# Mutating a nanobody against a MoaD/ThiS family protein

The target, a bacterial MoaD/ThiS family protein: MNASAKIQLKLYATLRKFLPDDCDELDIEPGSSVSDILKQLGIPDNEAKLIFIDGKKGAIDTILKGGERLGVFPPVGGG

The starting nanobody: QVQLVESGGGLVQAGGSLRLSCAASGSTFGIEAMGWYRQAPGKQRELVAVIIDEGIREYADSVEGRSTISSDNAKNTVYLQLSSLKPEDTAVYYCNAHLYDAANPYKYYPYWGQGTQVTVSS

Predicted complex (target, then binder):
């Protein structure tokens, strides 16, 4: 069995439809990137305009190890 | 229920500035994000600027460096300062508020103002 880590997930606006039931304690593989987590949720990378890690701006390639709060906000107009 | 009323639009020469205001009224307690969108004729509505949790601000690339979003919580008002205006900034500008309800976290609760016209002439 692989050890798992937990994060708190918050999705904004149109992304709320992807919110899993266990968003307050979402299981992730330790060392997953935000991109990996978005794929796990079925969210394309181009739908993640603004990423927050523990209330600070993060990036699509930021690595999470568990215990973080991850927030994602969708883009402006796709462009 | 939240009502949003925009003001501050108008006609301005290229290179000029405007400050848009959005006053929120009603049940404003659950607002977790407020922002500005715009729609030019024949185009899709696009985000211009957003303020999230009153501390995080983001701007569309097209207005980065020439816009500032701010809030005055005592007046439940959000402002968008636009400077170095260009004709392509011509659009109807809409205020938006996003409410969070912990009892229904899967729902997206958008509220929109009626819009205020900004016209930039060259």
């Amino acid at each position: 069995m692989n050890a798992s880590a937990k994060i708190q997930l918050k999705l904004y606006a149109t992304l709320r439809k992807f919110l899993p039931d266990d968003c307050d304690e979402l299981d992730i593989e330790p060392g997953s990137s935000v991109s990996d987590i978005l794929k796990q949720l079925g969210i394309p990378d181009n739908e993640a305009k603004l990423i927050f890690i523990d209330g600070k701006k993060g990036a699509i390639d930021t690595i999470l190890k568990g215990g973080e709060r991850l927030g994602v906000f969708p883009p402006v107009g796709g462009g | 229920q939240v009502q949003l009323v925009e003001s501050g639009g108008g006609l301005v020469q290229a290179g000029g500035s405007l400050r848009l205001s959005c006053a929120a009224s009603g049940s404003t307690f659950g607002i977790e994000a407020m922002g500005w969108y715009r729609q030019a004729p024949g185009k899709q509505r696009e985000l211009v600027a957003v303020i999230i949790d009153e501390g995080i601000r983001e701007y569309a690339d097209s207005v980065e460096g020439r816009s500032t979003i701010s809030s005055d919580n005592a007046k439940n008002t959000v402002y968008l300062q636009l400077s170095s205006l260009k004709p392509e900034d011509t659009a109807v500008y809409y205020c938006n508020a996003h409410l969070y309800d912990a009892a229904n976290p899967y729902k997206y609760y958008p509220y929109w103002g009626q819009g205020t016209q900004v016209t930039v002439s060259s």

The target site comprised strand residues (Lys10, Tyr12, Leu50, Phe52, Arg69, Phe73), a helical stretch (Thr14, Arg16, Lys17) and loops including Ala13, Leu19, Asp21, Lys57 and Val76. Numbering is sequential along each chain, not an antibody scheme.

All structures and outcomes here were predicted, with no measured affinities behind them. The starting nanobody, which had no reliable pose, served as the first parent sequence, meaning the best design so far.

## Step 1: Trp32, Leu50, Glu107

In silico, tryptophan in place of Glu32, leucine in place of Val50 and glutamate in place of Lys107 lowered affinity. Neither design docked convincingly, so contacts offered no explanation. The parent sequence stayed.

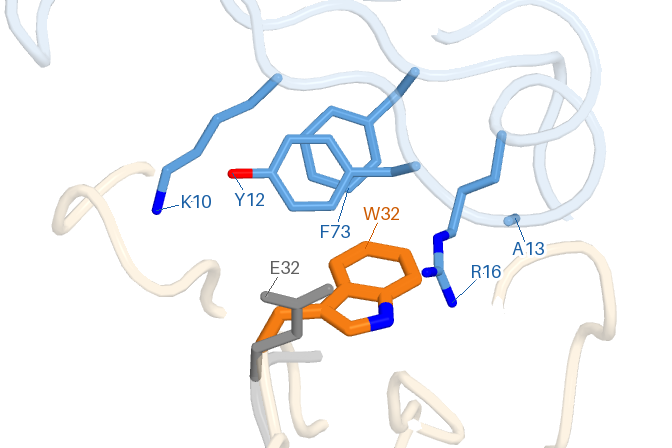
Trp32 near target Tyr12 and Arg16, with old side chains gray, new ones orange and target residues blue. Throughout, dashed lines are the polar contacts of just the one model drawn; the text counts only contacts that most of the models share.

## Step 2: Asp32, Val52, Arg106

With aspartate in place of Glu32, valine in place of Ile52 and arginine in place of Tyr106, predicted affinity improved. A credible pose emerged. In CDR1, Asp32 formed a salt bridge with target Arg16; in CDR2, Val52 nestled against target Tyr12, Phe52 and Phe73. In CDR3, Arg106 paired with target Asp21 and hydrogen-bonded to the backbone of Lys17 and Leu19. Charges met opposite charges and a hydrocarbon met aromatic rings, plausibly explaining the gain. All three mutations were carried forward.

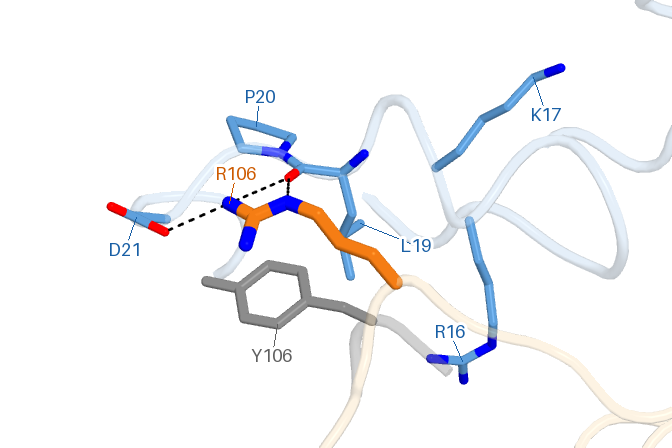
Arginine replacing Tyr106, near target Lys17, Leu19 and Asp21.

## Step 3: Phe98, Ala100, Pro106

Phenylalanine in place of His98, alanine in place of Tyr100 and proline in place of Arg106 made the modelled hold far looser. No dependable pose remained. His98 had touched target Ala13 and Phe73, and Tyr100 target Arg16. Proline lacks both arginine's charge and a backbone NH, a possible cause among these rejected CDR3 mutations.

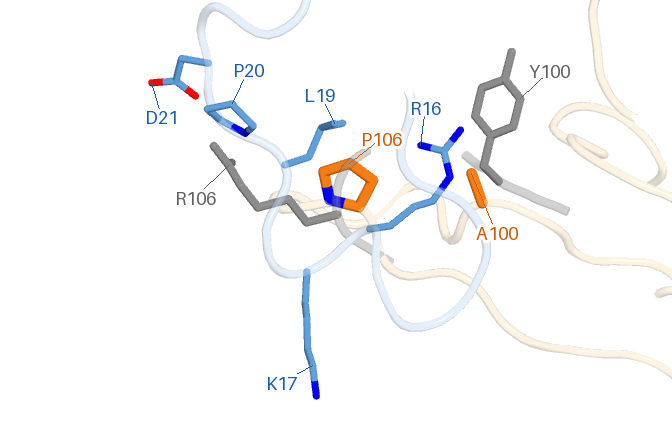
Pro106 and Ala100 laid onto the parent pose, near target Arg16 and Asp21.

## Step 4: Asp54, Leu100

With aspartate in place of Glu54 and leucine in place of Tyr100, computed affinity seemed about the same. The shorter CDR2 acid still paired with target Arg69, and leucine still lay against target Arg16, suggesting that both preserved the relevant chemistry. The parent sequence stood.

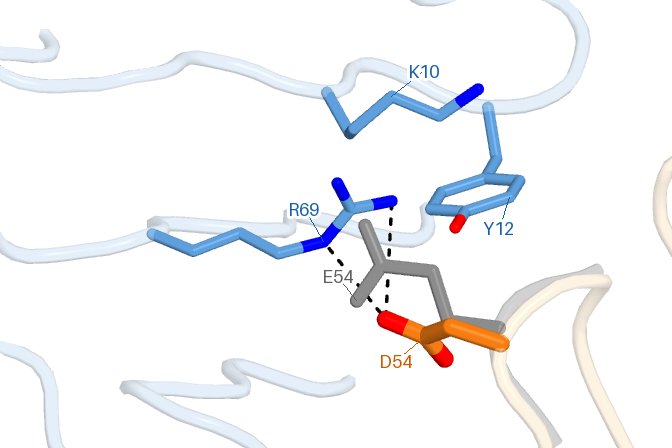
Aspartate replacing Glu54, near target Lys10, Tyr12 and Arg69.

## Step 5: Ser33, Leu52, Ser58

The variant with serine in place of Ala33, leucine in place of Val52 and serine in place of Glu58 was the stronger predicted binder. Leu52 kept valine's three aromatic partners, perhaps filling the space better. Position 58 traded contact with target Leu50 and a salt bridge to Lys57 for packing against Phe52, while positions 33 and 98 drew away from target Phe73. These contacts did not clearly explain the gain. This became the parent sequence.

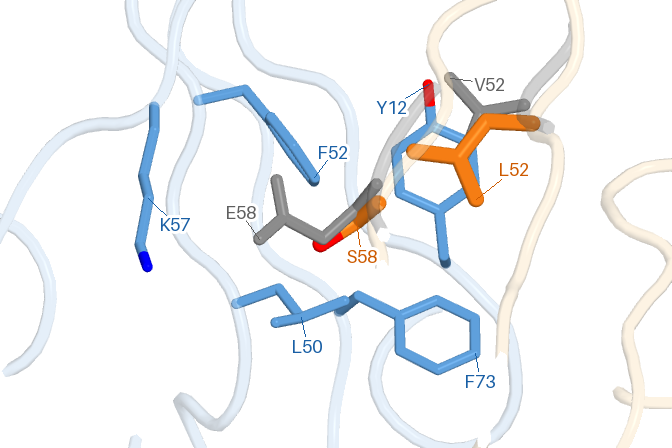
Leu52 and Ser58 near target Tyr12, Phe52, Lys57 and Phe73.

## Step 6: Asn32, Glu106

Carrying asparagine in place of Asp32 and glutamate in place of Arg106, the binder was impaired in predicted binding. Asn32 kept a hydrogen bond to the target's Ala13 backbone but lost the Arg16 salt bridge. Glu106, now matching target Asp21 in charge, made no lasting contact. Either lost charge pair could have mattered, and neither mutation was kept.

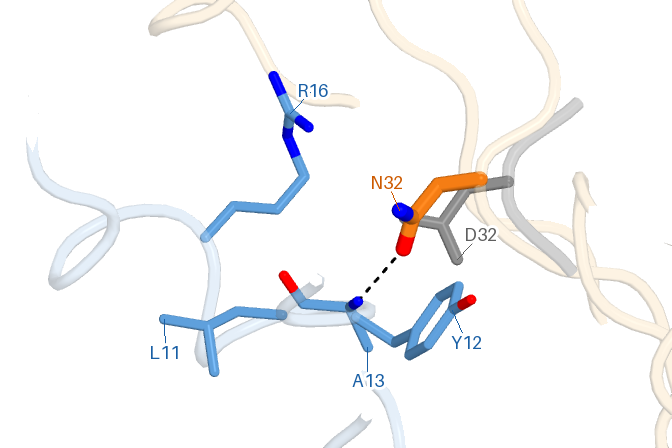
Asparagine replacing Asp32, near target Ala13 and Arg16.

## Step 7: Tyr54, Glu105, Val106

In silico, tyrosine in place of Glu54, glutamate in place of Pro105 and valine in place of Arg106 sharply lowered affinity. The pose became unreliable, probably because the mutations removed charges that had paired with target Lys10, Arg69 and Asp21. Pro105, whose backbone had bonded to target Arg16, may also have shaped CDR3. The variant was dropped.

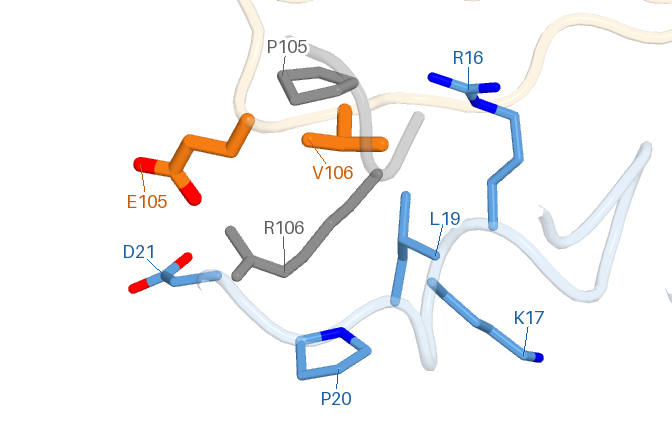
Val106 and Glu105 near target Arg16, Leu19 and Asp21.

## Step 8: Ser32, Phe56, Trp107

With serine in place of Asp32, phenylalanine in place of Ile56 and tryptophan in place of Lys107, predicted affinity declined. Ser32 lost aspartate's bonds to target Ala13 and Arg16, the likeliest cost. Phe56 stayed against target Phe52 while exchanging Gly55 for Lys56 and Lys57; position 107 still only grazed target Arg16. The parent sequence remained.

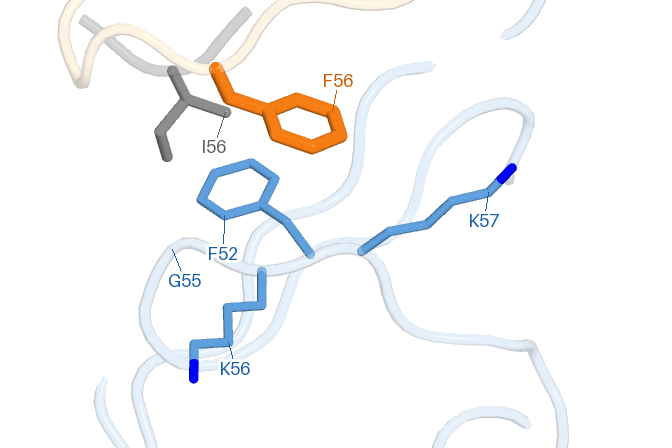
Phenylalanine replacing Ile56, near target Phe52, Lys56 and Lys57.

## Step 9: Asp54, Thr108

Aspartate in place of Glu54 and threonine in place of Tyr108 made the modelled hold far tighter. Asp54 kept target Arg69, released Lys10 and took over Asp53's hydrogen bond to Tyr12, while Asp53 gained a salt bridge to Arg16. Where Tyr108 had rested on target Ala13 and Thr14, Thr108 bonded to the Ala13 backbone and touched Arg16. Shorter side chains may have allowed a closer polar fit. Asp54 had brought no gain in step 4, alongside different mutations, so credit remained uncertain. Both were carried forward.

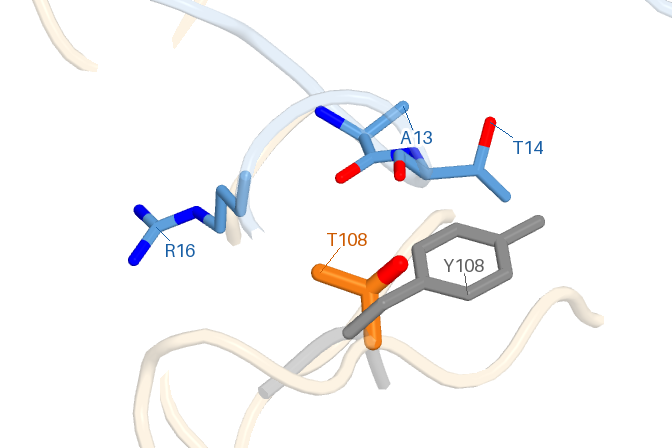
Threonine replacing Tyr108, near target Ala13, Thr14 and Arg16.

## Step 10: Pro102, Phe109

With proline in place of Ala102 and phenylalanine in place of Tyr109, computed affinity appeared unchanged. Neither CDR3 position steadily touched the target before or after, which probably explained the tolerance. The parent sequence was retained.

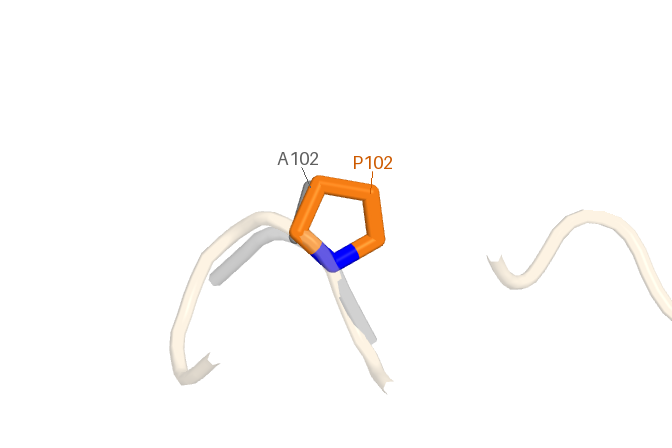
Proline replacing Ala102, with no target residue close enough to draw.

## Step 11: Glu53, Leu54

The variant with glutamate in place of Asp53 and leucine in place of Asp54 was a much weaker predicted binder. Glu53 preserved the salt bridges to target Lys10 and Arg16. Leu54, however, lost target Tyr12 and merely brushed Arg69, suggesting that a hydrocarbon could not stand in for the acid. Both were discarded.

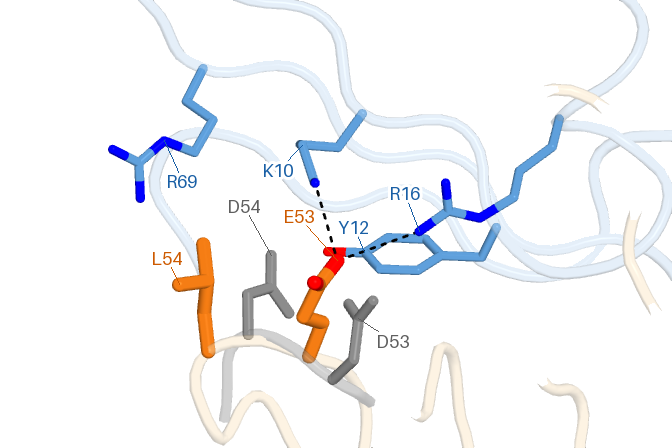
Glu53 and Leu54 near target Lys10, Tyr12, Arg16 and Arg69.

## Step 12: Asp33, Asp105

Carrying aspartate in place of both Ser33 and Pro105, the binder was severely impaired in predicted binding. No trustworthy pose survived. Ser33 had sat at the edge of target Ala13 and Phe73, where burying a charge could be costly, and losing proline may have loosened CDR3 beside target Arg16. The parent sequence stayed.

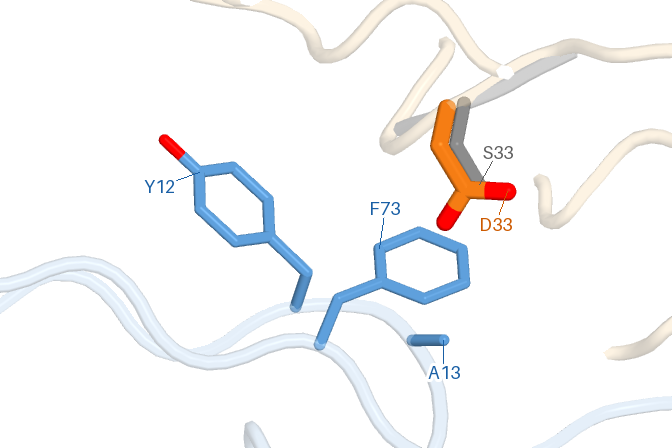
Aspartate replacing Ser33, near target Tyr12, Ala13 and Phe73.

## Step 13: Tyr54, Phe100, Gly105

In silico, tyrosine in place of Asp54, phenylalanine in place of Tyr100 and glycine in place of Pro105 greatly lowered affinity. Tyr54 leaned on target Arg69 without a salt bridge. Phe100 and Gly105 kept their contacts with target Arg16, but Asp32 and Asp53 lost their salt bridges to it, hinting at a wider disturbance. The variant was set aside.

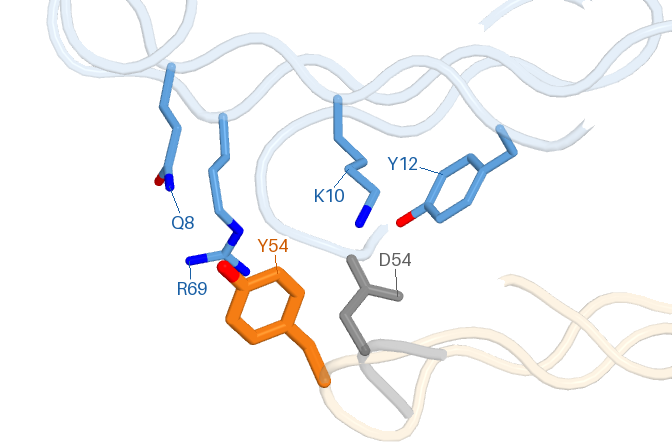
Tyrosine replacing Asp54, near target Lys10, Tyr12 and Arg69.

## Step 14: Ala33, Thr57, Asn98

With alanine in place of Ser33, threonine in place of Arg57 and asparagine in place of His98, predicted affinity declined. Ala33 packed against target Phe73, Asn98 added a bond to the target's Gly77 backbone, and position 57 remained out of contact. However, Asp53 lost its salt bridge to target Arg16 and Thr108 its bond to Ala13, perhaps outweighing those gains. None was kept.

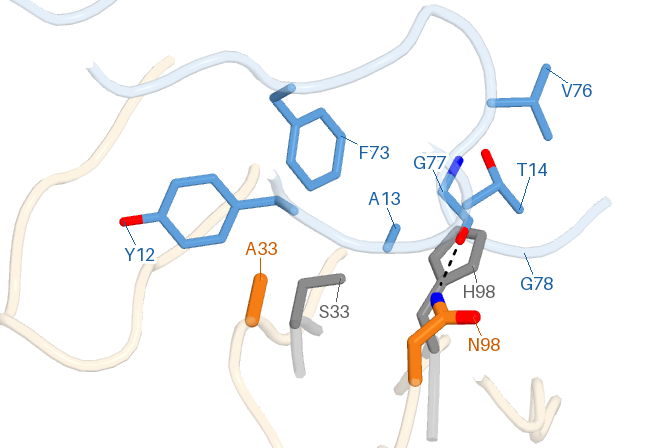
Asn98 and Ala33 near target Ala13, Phe73 and Gly77.

## Step 15: Ile58, Thr106, Tyr108

Isoleucine in place of Ser58, threonine in place of Arg106 and tyrosine in place of Thr108 left the modelled hold far looser. Ile58 added contact with target Leu50, but Thr106 lost target Leu19 and Asp21, and Tyr108 lost the hydrogen bond to target Ala13. Extra packing apparently could not replace those polar links. The parent sequence stood.

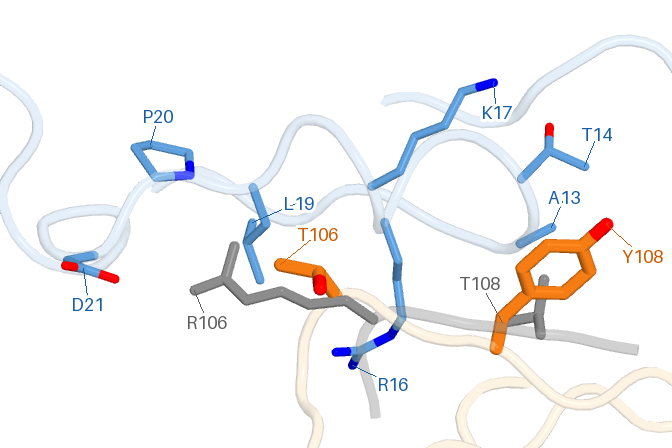
Thr106 and Tyr108 near target Ala13, Lys17 and Asp21.

## Step 16: Ile30, Asn98, Lys106

With isoleucine in place of Gly30, asparagine in place of His98 and lysine in place of Arg106, computed affinity seemed level. Position 30 stayed clear of the target, and Asn98 still touched target Ala13. Lys106 reproduced arginine's bonds to target Lys17, Leu19 and Asp21, suggesting that either long, positive side chain served. Asp53 lost its salt bridge to target Arg16 without evident cost. The parent sequence remained.

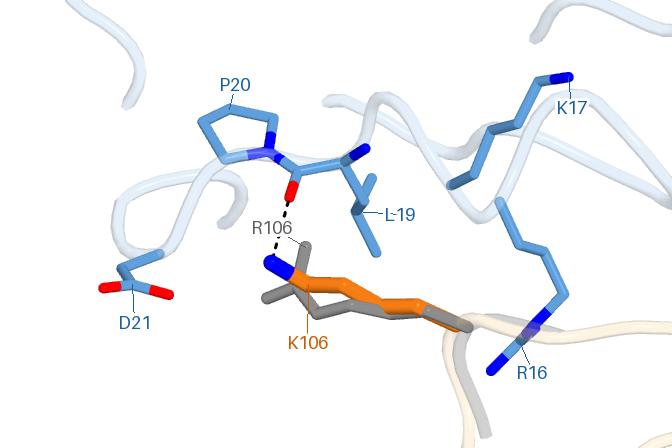
Lysine replacing Arg106, near target Lys17, Leu19 and Asp21.

## Step 17: Gln32, Ile50, Ala108

The variant with glutamine in place of Asp32, isoleucine in place of Val50 and alanine in place of Thr108 was the weaker predicted binder. Ile50 kept valine's contact with target Phe73. Gln32 bonded to the target backbone but lost the Arg16 salt bridge, while Ala108 lost the hydrogen bond to target Ala13. Asp54 also left target Tyr12. This thinner polar network probably explained the decline, and the variant was rejected.

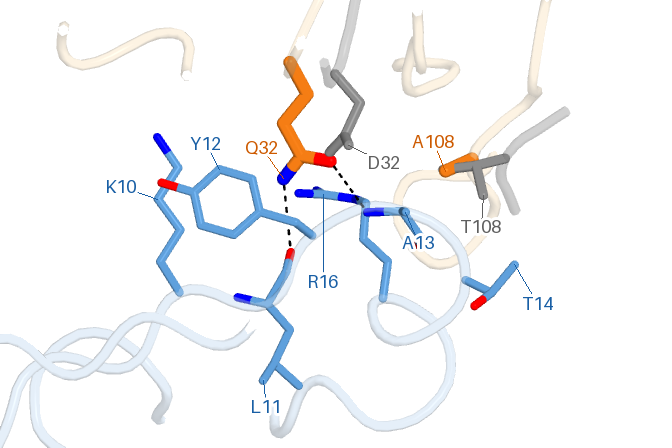
Gln32 and Ala108 near target Tyr12, Ala13 and Arg16.

## The resulting design

The best design overall came from step 9: QVQLVESGGGLVQAGGSLRLSCAASGSTFGIDSMGWYRQAPGKQRELVAVILDDGIRSYADSVEGRSTISSDNAKNTVYLQLSSLKPEDTAVYYCNAHLYDAANPRKTYPYWGQGTQVTVSS

It carried Asp32, Ser33, Leu52, Asp54, Ser58, Arg106 and Thr108. Its predicted binding far exceeded that of the start, although the interface was modelled with only moderate confidence.

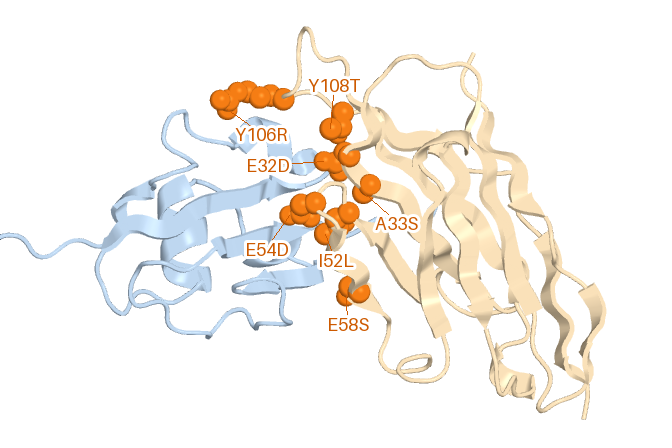
The final complex, with the target pale blue, the binder pale orange and mutated side chains as orange spheres.

## What this target wants

Because mutations came in groups, single-position preferences remained inferences. The predictions favored acids at binder positions 32, 53 and 54, facing target Lys10, Arg16 and Arg69, and arginine or lysine at 106, facing Asp21. They favored a small polar residue, threonine, at 108 beside the target's Ala13 backbone. Aliphatic side chains at 50, 52 and 56 covered the aromatic patch of target Tyr12, Phe52 and Phe73. Framework residues completed the interface, with Tyr37 and Trp112 against target Val76 and Asp61 paired with target Lys57.

The predictions argued against neutralizing position 32 or 54, removing the positive charge at 106, placing an acid at 33 or replacing Pro105, though proline was only ever changed alongside other suspect mutations. Positions 30, 102 and 109, away from the target, tolerated the mutations tried without predicted gain.